# Side-chain replacements in a minibinder against bacterial transaldolase

The surface that this binder covers on bacterial transaldolase is mostly helical. Alanines, a proline and an isoleucine give it low, nonpolar patches, with charged side chains among and around them. The binder is a helical miniprotein of 76 residues.

Target sequence: MSDRLKALADAGVSIWLDDLSRERIETGNLAAVVAEKSVTGVTTNPTIFQGAIANGERYDAQVRELVAAGKDVDEVIFALTTQDVRNACDILAPVAASTKYDGRVSIEVEPGLANDTEGTIASARALWAEVDRSNALIKIPATLEGLPAITAVIAEGISVNVTLIFSLERYQAVMDAYLTGLEQAREAGLDLSKINSVASFFVSRVDSEVDKRLEKIGSDEALALRGKAAVANARVAYGAFEEVFSSDRWKQLESAGANPQRALWASTGVKNPDYSDTMYVIDLVVADTVNTMPEKTMDAVADHGEVKGDQVSGTYADAQGVLDAVAAVGVDWAEVMTLLEDEGVSKFQDSWKDLVASVQSQMDKAAQ

Starting binder sequence: NAADEAEKARFFDDAWSGVFRLIMELKARGGNGGLFTPDVRRFAEFWVALYAPFVEDAFTPESQRDYRALAAELAS

The two are predicted to dock like this:
């Protein structure tokens, strides 16, 4: 169908759709993009569900049933979102069976729990049980409190998409948390081959924040660095991934059946209209990665994305040089990464509040 | 091995059963006298095509009957 999307997939990039709605499921659009656009997975988040349910005539019948059954707003949201994810898992099941690592659908723990380790574990267990599909991924934010939650749920055989990863330091901790969980699952006698994970490394938001700081500095050297930080950060991250997943520690887990935690490029829609609308896809092509795309970005790649082969392998020293130059002109990387994590969590919490308000309104109408 | 094949079969059978229920619900909501609307027919055709490689080896007899009945209806 799309030669450019197929060229991207042939280069070893798993194309996941960063959207889900009952409309996509019920119109057959999701099945069609899987069949025709090389889509092999789906990611969701609170903002995606807020948008889907706010336009939500297709949810009306289920809302009426749940209200009649006496469910509260949290239980209604849980039922609506897990139903959509379960149906998407079933659409992707043939992909999951015919590929080693793909055919996955993600659902995120409630964002109010981002700094609550025990609450995150409990939510992950509930979502995993309710979706009840082995090709689901429970999304957990890569906060400090999220790290022990990731380990705990991996150790129980729950598959995880670790989200909101911005910094290289946090990414190392995320990979360590995953390997630790696998070691505990192995000790508990679980079949490691059934446990899957991806690490969702955020791209475009890094440029948005760094470019703002570079523009405030305003020197010719600072301005020349605009648009380079996000791709450089992701390229260095891929180098870290290669090192961890070729280590002796990993080889022991791999020989026991474990699946690698592939790097996933998230936030790959271009926000700056002066930048190429495909840059966070094309410039990050490398085998055995995932790129989750909004539909608009996927359409841009299909229309004019030029796949030039691997753009990441062996670039790590040059990419580090870009990050060092950004620091040298006065950007405080620690401050940037703290801000991006805090804003990422806050944005999903705000979207969740909007989702609750929308669903409560629909429930109130259904009760009349 | 045999344990892996049985689990894979159950995974596909469970996934198909969910898809089939969704198709039948959409058919019923279409209000077309027990017939598929064009949109639901197109949706059902995508699902039948996606699951075709797994029917013989991965479905229970009940799921095989449901699949074959749906495929026959879509062919008419």
């Amino acid at each position: 169908m799309s030669d450019r999307l197929k060229a991207l997939a042939d280069a070893g990039v798993s194309i996941w759709l960063d959207d889900l709605s009952r409309e996509r499921i019920e119109t057959g659009n999701l099945a069609a993009v899987v069949a025709e656009k090389s889509v092999t997975g789906v990611t969701t988040n609170p903002t995606i569900f807020q948008g889907a349910i706010a336009n939500g005539e297709r949810y009306d019948a289920q809302v009426r049933e749940l209200v009649a059954a006496g469910k509260d707003v949290d239980e209604v949201i849980f039922a609506l979102t897990t139903q959509d994810v379960r149906n998407a898992c079933d659409i992707l099941a043939p992909v999951a069976a015919s590929t080693k690592y793909d055919g996955r659908v993600s659902i995120e723990v409630e964002p109010g729990l981002a700094n609550d380790t025990e609450g995150t574990i409990a939510s992950a267990r509930a979502l995993w049980a309710e979706v009840d599909r082995s090709n689901a991924l429970i999304k957990i934010p890569a906060t400090l409190e999220g790290l022990p939650a990731i380990t705990a749920v991996i150790a129980e055989g729950i598959s995880v998409n670790v989200t909101l990863i911005f910094s290289l330091e946090r990414y190392q901790a995320v990979m360590d948390a995953y390997l630790t969980g696998l070691e505990q699952a192995r000790e508990a006698g679980l079949d490691l081959s059934k446990i899957n994970s991806v690490a969702s490394f955020f791209v475009s938001r890094v440029d948005s924040e760094v470019d703002k700081r570079l523009e405030k500095i305003g020197s010719d050297e600072a301005l020349a660095l605009r648009g380079k930080a996000a791709v450089a950060n992701a390229r260095v991250a891929y180098g870290a991934f290669e090192e961890v997943f070729s280590s002796d520690r990993w080889k022991q887990l791999e020989s026991a059946g474990a699946n690698p935690q592939r790097a996933l490029w998230a936030s790959t829609g271009v926000k700056n209209p002066d930048y190429s609308d495909t840059m966070y896809v094309i410039d990050l092509v490398v085998a055995d990665t995932v790129n989750t795309m909004p539909e608009k970005t996927m359409d841009a790649v299909a229309d004019h994305g030029e796949v030039k082969g691997d753009q990441v392998s062996g670039t790590y020293a040059d990419a580090q040089g870009v990050l060092d130059a950004v620091a040298a002109v006065g950007v405080d990387w620690a401050e940037v990464m703290t801000l991006l994590e805090d804003e990422g969590v806050s944005k999903f919490q705000d979207s969740w509040k909007d989702l609750v308000a929308s669903v409560q309104s629909q429930m109130d109408k259904a009760a009349q | 091995n045999a344990a892996d094949e049985a689990e894979k079969a159950r995974f596909f059978d469970d996934a198909w059963s969910g898809v089939f229920r969704l198709i039948m619900e959409l058919k019923a909501r279409g209000g077309n006298g027990g017939l598929f609307t064009p949109d639901v027919r197109r949706f059902a055709e995508f699902w039948v095509a996606l699951y075709a490689p797994f029917v013989e080896d991965a479905f229970t007899p009940e799921s095989q009957r449901d699949y074959r009945a749906l495929a026959a209806e879509l062919a008419s």

In the starting model, the binder's first helix lays Phe11, Phe12, Ala15 and Val19 along the target helix that carries Asp90, Pro94 and Ala97. Toward either end, binder Glu7 forms a salt bridge with target Lys194, and binder Arg29 with target Glu26. The binder's second helix shares the Asp90 to Pro94 stretch and also reaches target Gly28 and Ala31.

Every structure and every effect on binding described here comes from a predictive model, and none is measured. Each variant makes one replacement in the incumbent, the best design so far, and is judged against it.

## S76R

Replacing binder Ser76 with arginine is predicted to strengthen binding. This is the last residue of the chain, in a loop, and neither side chain keeps a lasting contact with the target. Elsewhere, binder Phe46 now packs against target Glu36, so the effect may be indirect, but the contacts offer no clear explanation. The variant becomes the incumbent.

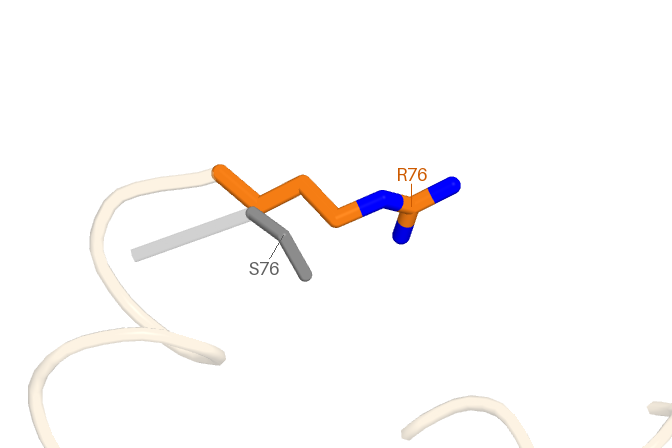
The S76R site, with the old side chain in gray and the new one in orange; target residues, blue in these close-ups, are too distant to be drawn here. Throughout, dashed lines are the polar contacts of just the one model drawn; the text counts only contacts that most of the models share.

## E62A

With alanine in place of binder Glu62, computed binding goes up. The position lies in the third helix and has no steady contact with the target before or after. Alanine favors helices and the replacement removes a negative charge, either of which might matter, though the interface itself shows no cause. E62A is carried forward with S76R.

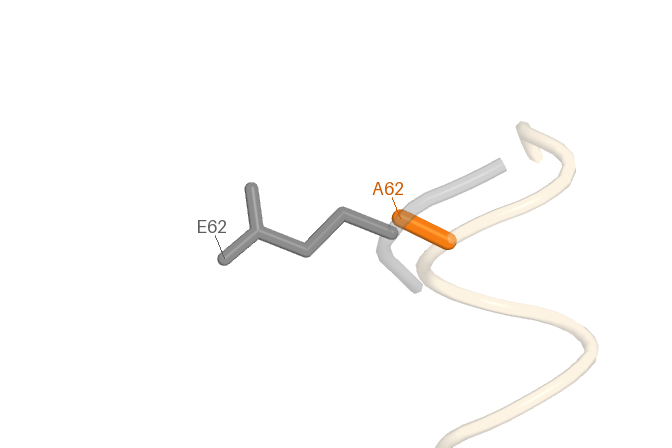
The E62A replacement, with no target residue near enough to show.

## F46A

Trimming Phe46, in the binder's second helix, to alanine leaves computed binding about the same. The phenyl ring spreads across target Ala31, Ala32, Ala35 and Glu36, whereas the methyl group reaches only Ala31 and Ala32.

Other contacts shift too. Binder Phe11 gains packing against target Ala96, binder Phe54 leaves target Ala97, and a backbone hydrogen bond between binder Asp14 and target Arg133 disappears. The ring seems dispensable despite its broad footprint, a reminder that touching a surface does not always mean contributing much. The incumbent keeps Phe46.

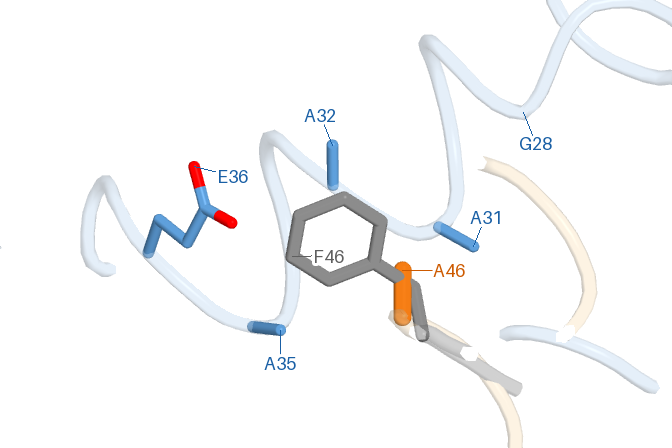
F46A beside target Gly28, Ala31, Ala32, Ala35 and Glu36.

## F46R

An arginine at the same position makes the design less likely to bind, by the model. Binder Arg46 forms a salt bridge with target Glu36 but gives up the ring's packing on the target alanines. Binder Phe43 also loses target Ile25 and Glu26, binder Leu50 loses target Val34, and binder Asp4 comes close to the like charge of target Asp191.

A plausible reading is that a long, charged side chain suits this alanine-rich patch poorly. Surface salt bridges compete with water and often repay little of the packing they displace. The replacement is dropped.

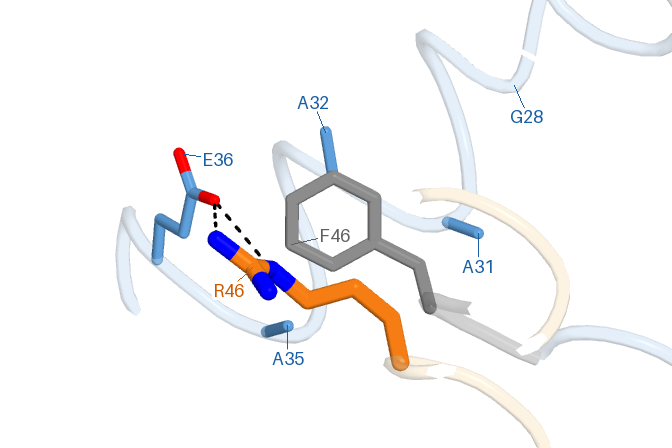
F46R with target Gly28, Ala31, Ala32, Ala35 and Glu36 around it.

## A15G

Computed binding falls sharply when Ala15, in the binder's first helix, becomes glycine. In the incumbent, the alanine methyl rests against target Asp90. With glycine, the model cannot place the binder with confidence, so there are no new contacts to interpret.

Glycine removes that methyl and also makes a helix more flexible. Either loss could unsettle the closely fitted first helix, and this variant cannot separate them. Ala15 stays.

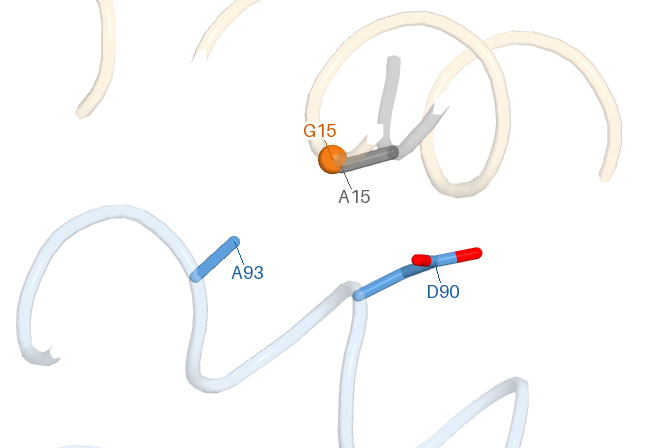
A15G opposite target Asp90 and Ala93.

## F54V

Valine in place of binder Phe54 is predicted to be very harmful. From the second helix, the ring covers target Pro94 and Ala97, while valine holds no steady contact. Binder Leu50 also loses target Val34, and the backbone hydrogen bond from binder Asp14 to target Arg133 goes. New packing of binder Phe11 on target Ala96 and binder Trp47 on target Ile91 does not compensate.

Aromatic rings pack well against proline, and valine is probably too short to span the gap. Being nonpolar appears insufficient here, and the incumbent retains Phe54.

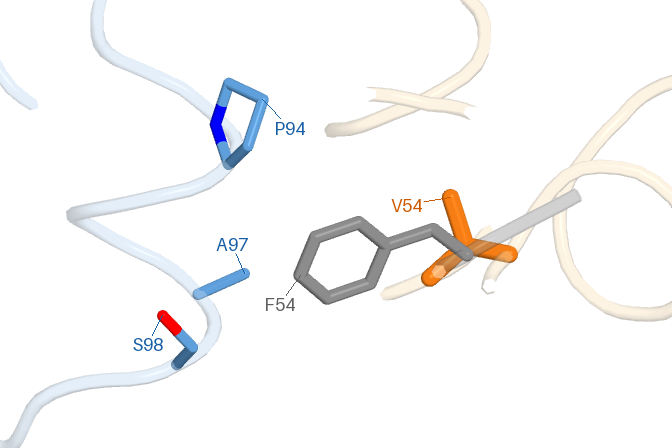
F54V facing target Pro94, Ala97 and Ser98.

## W47S

Exchanging Trp47, in the binder's second helix, for serine is predicted to strengthen binding greatly. Although the tryptophan lies against target Asp90 and Ile91 in the starting model, in the incumbent it only grazes target Ala31, and serine does the same.

The differences appear around it. Binder Val19 gains packing on target Ile91, binder Leu22 on target Asn87, and binder Arg42 on target Gly28, while binder Phe43 gives up target Ile25, Glu26 and Ala31. This suggests that the bulky indole hinders the helices from settling onto the target, and that serine helps mainly by making room. The new incumbent carries W47S, E62A and S76R.

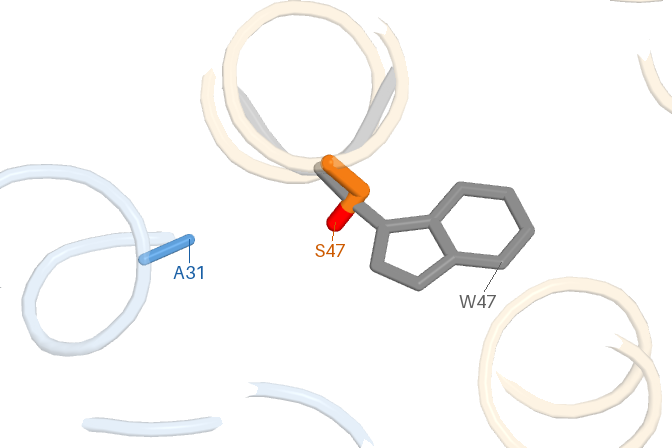
W47S near target Ala31.

## D66N

Changing binder Asp66 to asparagine makes no appreciable difference to computed binding. The replacement removes a charge from the third helix while keeping nearly the same shape, and neither residue engages the target. Shedding negative charge from this helix is evidently no general recipe. The incumbent is unchanged.

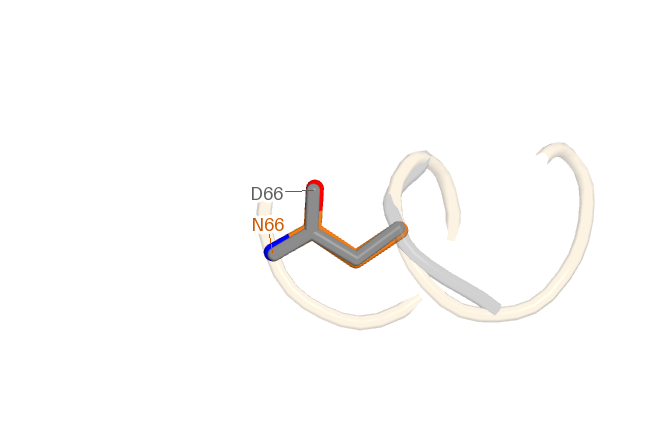
The D66N site, where no target residue is within drawing range.

## D4E

Lengthening binder Asp4 to glutamate is predicted to be harmless, though no help. Near the start of the first helix, neither acid makes a persistent contact with the target, and the charge is preserved. The backbone hydrogen bond between binder Asp14 and target Arg133 is lost without evident cost, as with F46A, so it probably contributes little. Asp4 is retained.

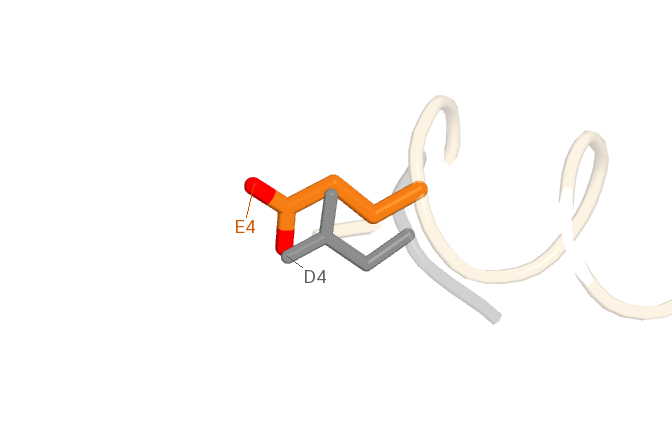
D4E, with no target residue close enough to appear.

## F46M

With methionine at binder position 46, the design is about as likely to bind as the incumbent, by the model. The flexible, nonpolar chain keeps target Ala31, Ala32 and Glu36 but loses Ala35. Nearby, binder Arg42 adds a hydrogen bond to the backbone of target Thr27. Methionine seems an adequate stand-in for the ring, but it is not carried forward.

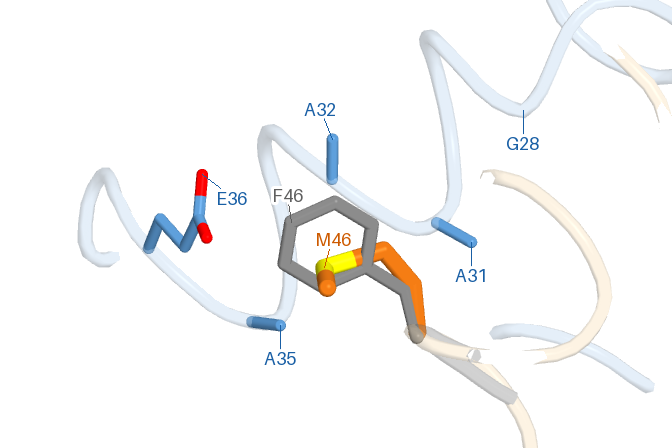
F46M alongside target Gly28, Ala31, Ala32, Ala35 and Glu36.

## V19R

Putting arginine in place of binder Val19 is predicted to weaken binding severely. The valine, on the first helix, nestles against target Asp90 and Ile91. The arginine variant yields no reliable arrangement of the complex.

A salt bridge to target Asp90 might look attractive on paper. However, this spot appears tightly enclosed, and arginine probably lacks both the room and the access to water that it needs. Val19 remains.

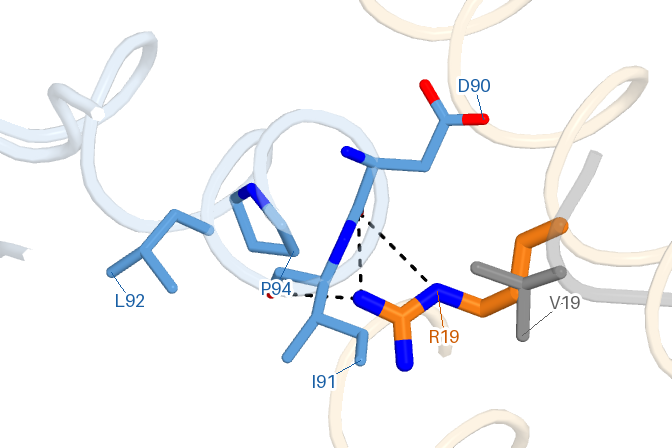
V19R with target Asp90, Ile91, Leu92 and Pro94.

## F46V

Computed binding holds roughly steady when binder Phe46 becomes valine. Of the target residues under the ring, valine retains only Ala31, while binder Phe11 picks up target Asn135. Together with alanine and methionine, this suggests that position 46 accepts nonpolar side chains of quite different sizes. The same exchange at binder position 54 is very costly in the model, which shows how much the surroundings matter. The incumbent stands.

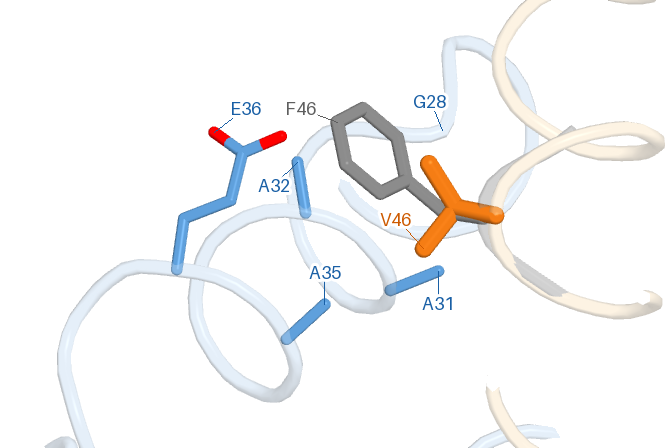
F46V next to target Gly28, Ala31, Ala32, Ala35 and Glu36.

## V19I

Isoleucine at binder position 19 is predicted to be neutral for binding. It packs on target Asp90 and Ile91 just as valine does. Both are branched and nonpolar, so the site seems to accommodate an extra carbon when the chemistry is preserved, in contrast to the long, charged arginine. The replacement is not kept.

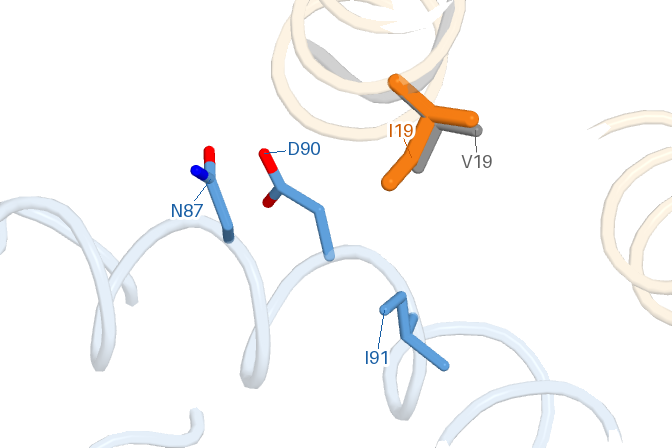
V19I against target Asn87, Asp90 and Ile91.

## The design with W47S, E62A and S76R

The best design in the series combines these three replacements. By the model, it is far more likely to bind than the starting design, and its interface is predicted with confidence.

Final binder sequence: NAADEAEKARFFDDAWSGVFRLIMELKARGGNGGLFTPDVRRFAEFSVALYAPFVEDAFTPASQRDYRALAAELAR

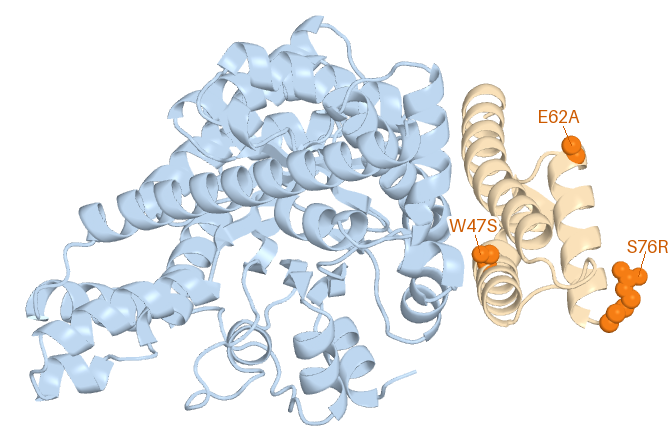
The whole final complex, with the target in pale blue, the binder in pale orange, and the side chains from W47S, E62A and S76R as orange spheres.

## What this target wants from a binder

The predictions favor close, mostly nonpolar packing along the target helix from Asn87 to Ala97. On the binder, that means alanine over glycine at position 15, valine or isoleucine at 19, and the reach of phenylalanine at 54. Position 47 does much better with a small serine than with tryptophan, apparently because the neighboring residues can then close in.

Binder Phe11, Phe12, Leu22 and Leu50 extend the modelled packing, and binder Tyr51 hydrogen-bonds to the backbone of target Asp90. Salt bridges join binder Glu7, Arg29 and Asp39 to target Lys194, Glu26 and Arg58, respectively. These positions are not varied, so their individual worth is unknown.

Binder position 46 tolerates every nonpolar residue tried, and conservative replacements at 4 and 66 change little. The model also prefers binder Ala62 and Arg76, for reasons the contacts leave open. The predictions argue against glycine at 15, arginine at 19 or 46 even with a target acid nearby, a short side chain such as valine at 54, and the bulk of tryptophan at 47.